# Fitting a minibinder to a TniQ family protein

A tryptophan sits on a loop of the target, a TniQ family protein from Hyphomicrobiales, just ahead of a helix that mixes nonpolar side chains with arginines. A 66-residue minibinder faces this site, mainly with its second and third helices. Every structure and outcome here is computed rather than measured.

Target sequence: MPKQHLPEMEISARQLPVRLAPCPDELLSSWIIRHAAFYAIPPLAMLRYCLPEVRSLRTADLDLTEGQIIQIARMFWIDPATARGMTFSNILQSLRRLIASQPRQLCCGCRRTVHRSDIVLRSQFLGWRITCQLCGNLLHSIGANNRPSPFSRYHRAALIGERILDDEAEHGIKNWVSPSEIARLLLMRRIPRFSPIITNHHAIECSAQSFPISMTS

Starting binder: MAEEEIEKVKNKMLSAVDDYKSGKISDVQAVFKLVDNLENLAKLFKKYGLPQEELVEIIDEILDKL

Residues numbered up to 66 below are the binder's, and higher numbers are the target's. Each trial edits the baseline, meaning the best design so far.

## V31I

Binder V31, on helix 2, nestles among target W176, P179, I182 and A183. Would you keep an isoleucine here or drop it?

Drop it; predicted binding suffers. Isoleucine touches the same residues, which suggests that its extra carbon crowds a space valine already fills.

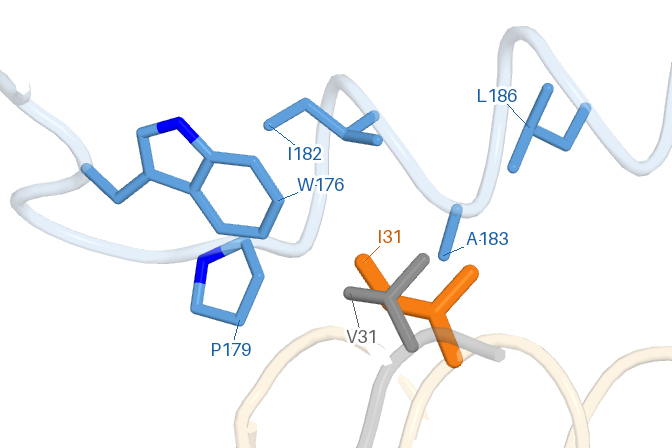
V31I, with the old side chain gray, the new one orange, and target W176, P179, I182 and A183 blue. In every panel, a dashed line is a polar contact in that particular model; the discussion ignores those that don't recur across predictions.

## L63E

L63, on helix 3, rests against target A183 and R184. What verdict describes the effect of glutamate here?

Decline, and a steep predicted one. The binder can no longer be placed reliably. Burying a charge probably costs more than the nearby arginine can repay.

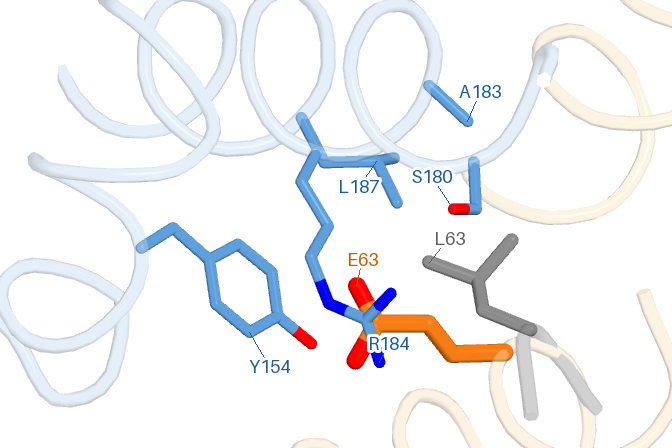
L63E laid onto the earlier design's pose, near target A183, R184 and L187.

## D27E and V31L

On helix 2, D27 forms a salt bridge with target K174, and both D27 and V31 touch W176. How would you characterise the impact of lengthening both on the bound state?

It is predicted to be destabilised, and the pose becomes uncertain. Crowding at position 31 would fit the isoleucine result, but either edit could be responsible.

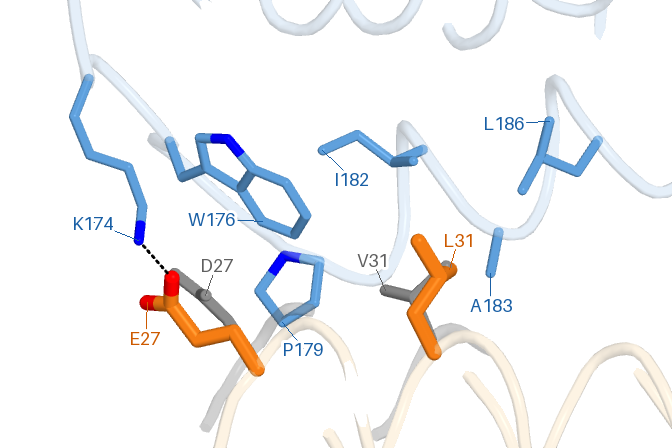
D27E and V31L beside target K174, W176, P179 and I182.

## Y20L

Y20 reaches from helix 1 to target P179. Is a leucine here worth keeping?

No; modelled binding weakens. Leucine makes no lasting target contact, and the D27 bridge to K174 disappears. The tyrosine's longer reach may help steady this edge.

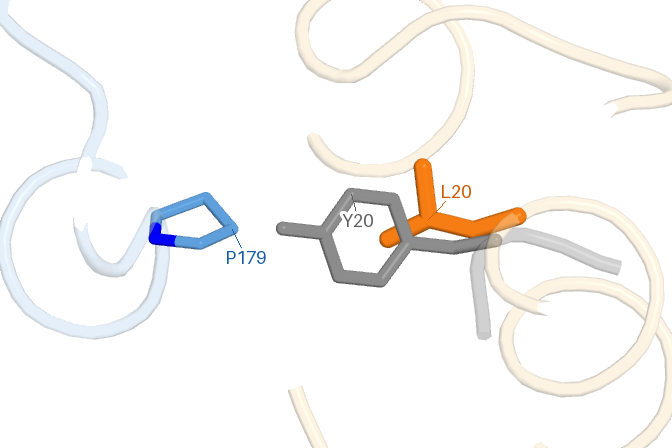
Y20L with target P179.

## V56L

V56, on helix 3, lies against target P150, F151 and R153. What does leucine bring?

Improvement, by prediction, so V56L joins the baseline. Leucine keeps the same partners and probably fills the space between them better. Binder V35 gains contact with L187 and I59 with Y154, although Y20 leaves P179.

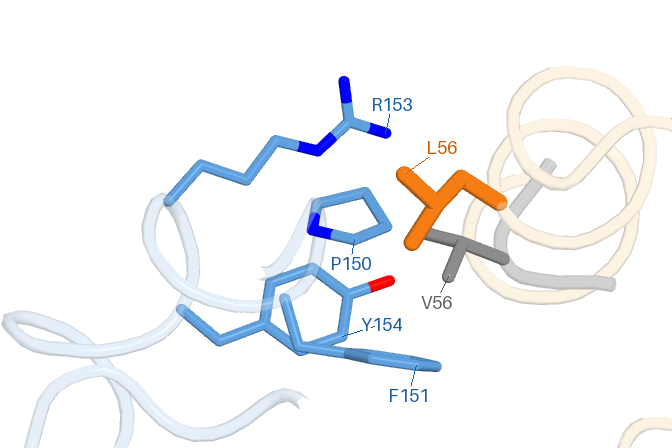
V56L with target P150, F151, R153 and Y154.

## F32N

F32, on helix 2, lays its ring against target R97 and L98. How does the bound state respond to asparagine?

It is strongly destabilised in the prediction, with no dependable pose. A small polar amide probably cannot replace the ring's broad nonpolar surface.

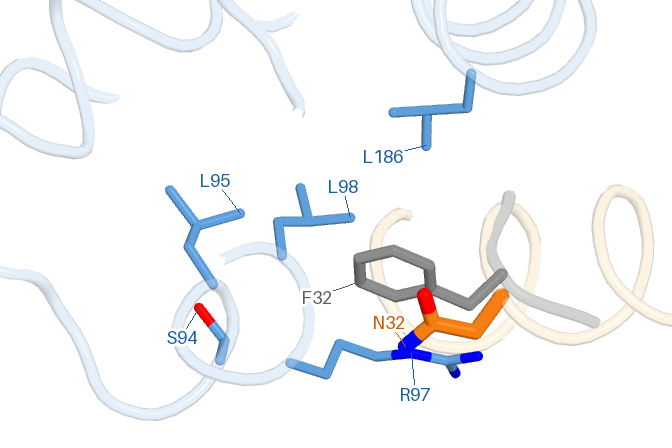
F32N laid onto the earlier design's pose, near target R97, L98 and L186.

## L56A

The baseline's L56 covers target P150, F151 and R153. Would you keep or drop a cut to alanine?

Drop it; expected binding falls. A backbone hydrogen bond to R153 replaces the packing, while binder Q52 meets F194 and L55 meets F151. These additions apparently cannot make up for the missing bulk.

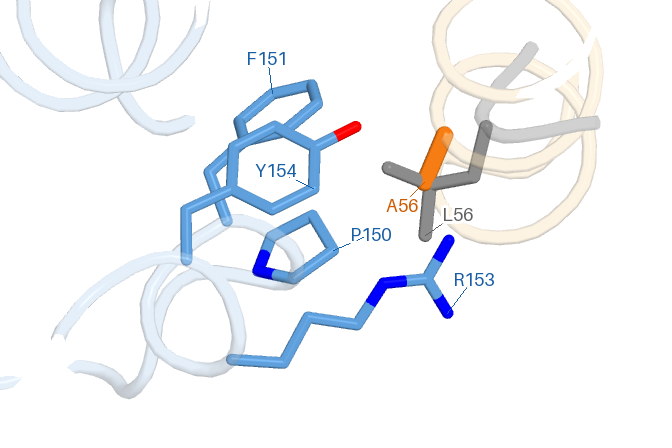
L56A with target P150, F151, R153 and Y154.

## A30V and E39A

On helix 2, A30 has no regular target partner, while E39 leans on target R190 and forms a salt bridge with it. Which word sums up valine at 30 with alanine at 39?

Improvement is the prediction, and both edits carry forward. Neither new residue touches the target consistently, so the contacts do not explain the gain, and neither edit can be credited alone.

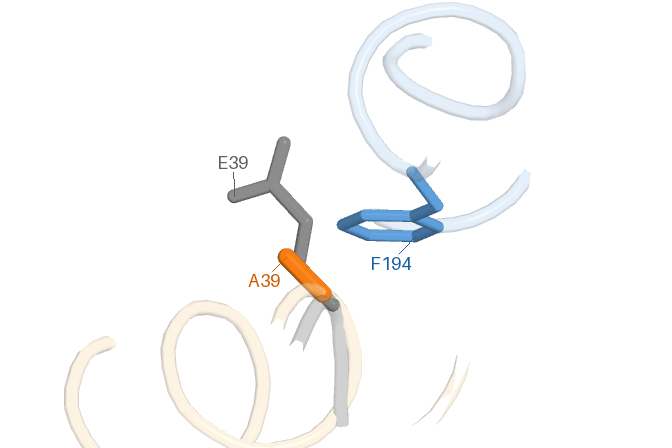
E39A near target F194, with the old binder laid onto the new pose.

## L66R

L66, the binder's last residue, sits beyond helix 3 against target P179 and S180. What does arginine do to the bound state?

It greatly destabilises the modelled complex. Arginine finds no stable contact, so the likely cost is the loss of a nonpolar cover over the start of the target helix.

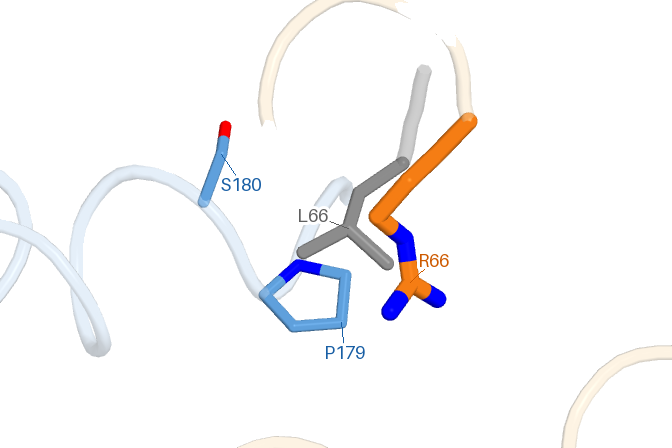
L66R with target P179 and S180.

## L38A

L38, on helix 2, presses against target L187. Would you keep an alanine instead?

Keep it; predicted binding improves, and L38A enters the baseline. Alanine only grazes L187 and I191, but binder V30 now reaches P179, A39 reaches R190 and A42 reaches I191. Some contacts go, including a salt bridge from binder E53 to R153. The smaller side chain may let helix 2 settle closer.

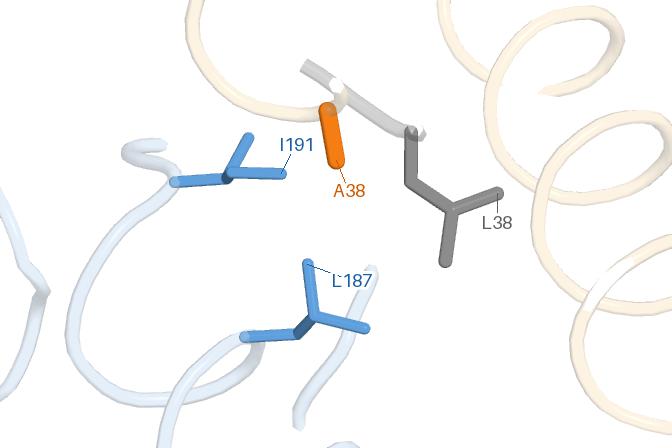
L38A with target L187 and I191.

## F32E and L56M

F32 lies on target R97 and L98, and L56 on P150, F151 and R153. What verdict fits glutamate at 32 with methionine at 56?

Decline, by a large computed margin. Methionine keeps leucine's partners, glutamate trades the ring's packing for a salt bridge to R97, and A39 loses R190. Given F32N, the missing ring is the likelier cause, though this trial cannot separate the edits.

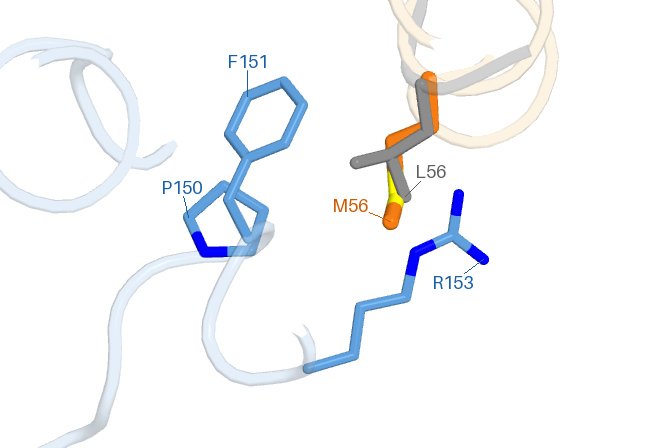
L56M with target P150, F151 and R153.

## A38F

A38 only brushes target L187 and I191. How would you characterise the bound state with phenylalanine there?

It is predicted to be much less stable. The ring contacts L187, but the binder shifts. Despite gains elsewhere, A39, A42 and K46 lose R190, I191 and F194 respectively. The ring probably props this end of helix 2 away.

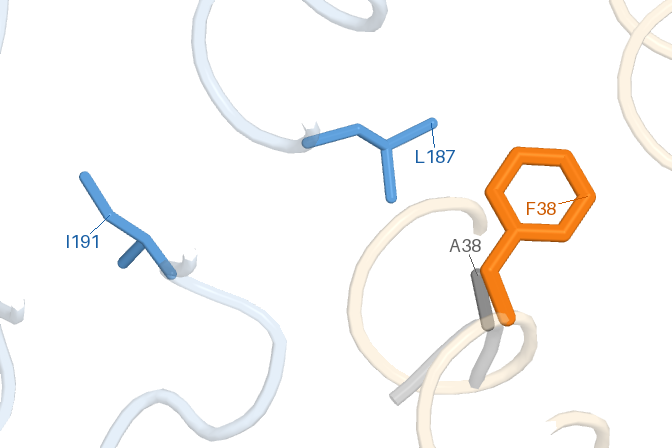
A38F with target L187 and I191.

## K46D and Q52E

K46, on helix 2, touches target F194. Q52, on helix 3, touches P150 and F194 and hydrogen-bonds to the backbone of P192. Would you keep a variant that makes both acidic?

Drop it; modelled binding suffers. D46 gains a salt bridge to target R147, but E52 retains only P150. Glutamate cannot donate glutamine's hydrogen bond, and both positions leave F194, so either edit may contribute.

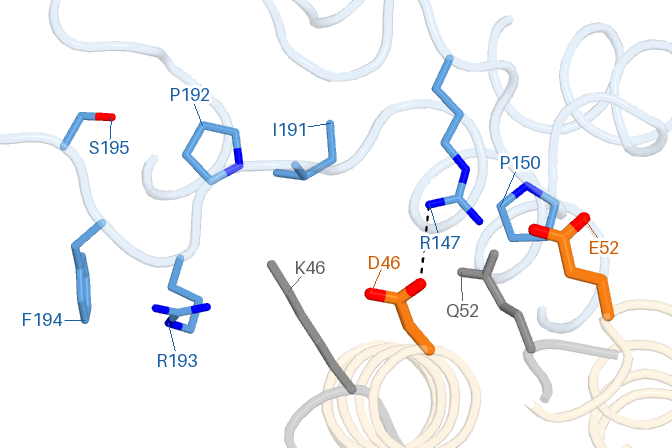
K46D and Q52E with target R147, P150, P192 and F194.

## L66E

The terminal L66 still covers target P179 and S180. What follows from glutamate?

Decline, according to the prediction. Glutamate keeps both partners and adds a hydrogen bond to the S180 backbone, while binder L55 loses F151. Taken with L66R, this suggests that the spot suits a nonpolar side chain better than either charge.

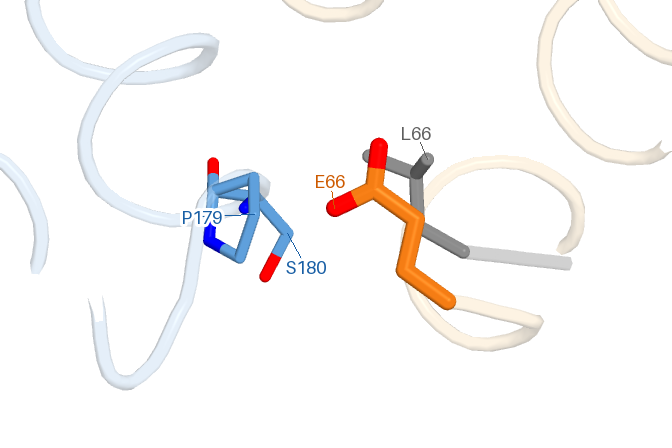
L66E with target P179 and S180.

## A38I and A39Y

On helix 2, A38 skims target L187 and I191, and A39 meets R190. How does the bound state fare with isoleucine and tyrosine?

It is expected to be destabilised. I38 contacts F151 and L187, while Y39 touches L187 and hydrogen-bonds to the L186 backbone. However, the binder moves and its D36 loses a salt bridge to R97. The combined bulk may prevent a close fit.

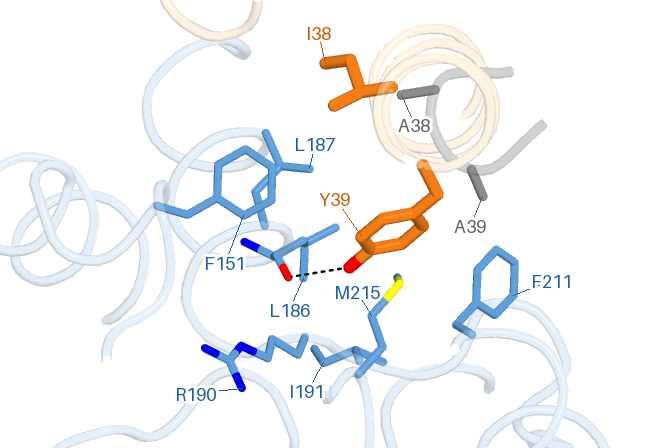
A38I and A39Y with target F151, L186, L187 and R190.

## A42L

A42, further along helix 2, tucks against target I191 and F194. Would you keep or drop leucine?

Drop it; computed binding weakens. Leucine contacts P150 instead, the pose changes, and binder V35 and A39 lose R190 as D36 loses R97. There seems to be too little room for it in the original position.

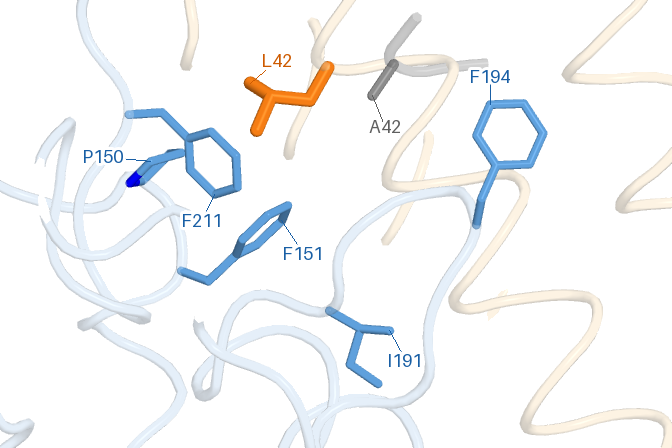
A42L with target P150, F151, I191 and F194.

## What this target wants

The best design carries A30V, L38A, E39A and V56L, and is predicted to bind far better than the start.

Final binder: MAEEEIEKVKNKMLSAVDDYKSGKISDVQVVFKLVDNAANLAKLFKKYGLPQEELLEIIDEILDKL

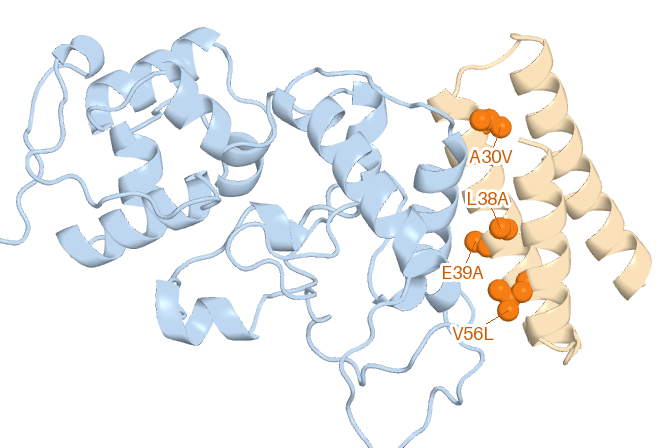
The final complex, with the target pale blue, the binder pale orange, and side chains that differ from the start as orange spheres.

The predictions favor substantial nonpolar side chains at the binder's main anchors: F32 against target R97 and L98, L56 against P150, F151 and R153, L63 against Y154, R184 and L187, and L66 over P179 and S180. They prefer valine at 31 beside W176, and tyrosine over leucine at 20.

Where helix 2 passes target L187, R190 and I191, they favor small residues: alanine at 38 and 42, and possibly at 39, which changes only in paired edits. Around this core, the best design keeps salt bridges from D27 to K174, D36 to R97, D60 to R153 and D64 to R184, along with Q52's hydrogen bond to P192.

The predictions argue against extra bulk at 31, 38 or 42, and against trading a nonpolar anchor for a polar or charged residue, even when a target arginine lies within reach.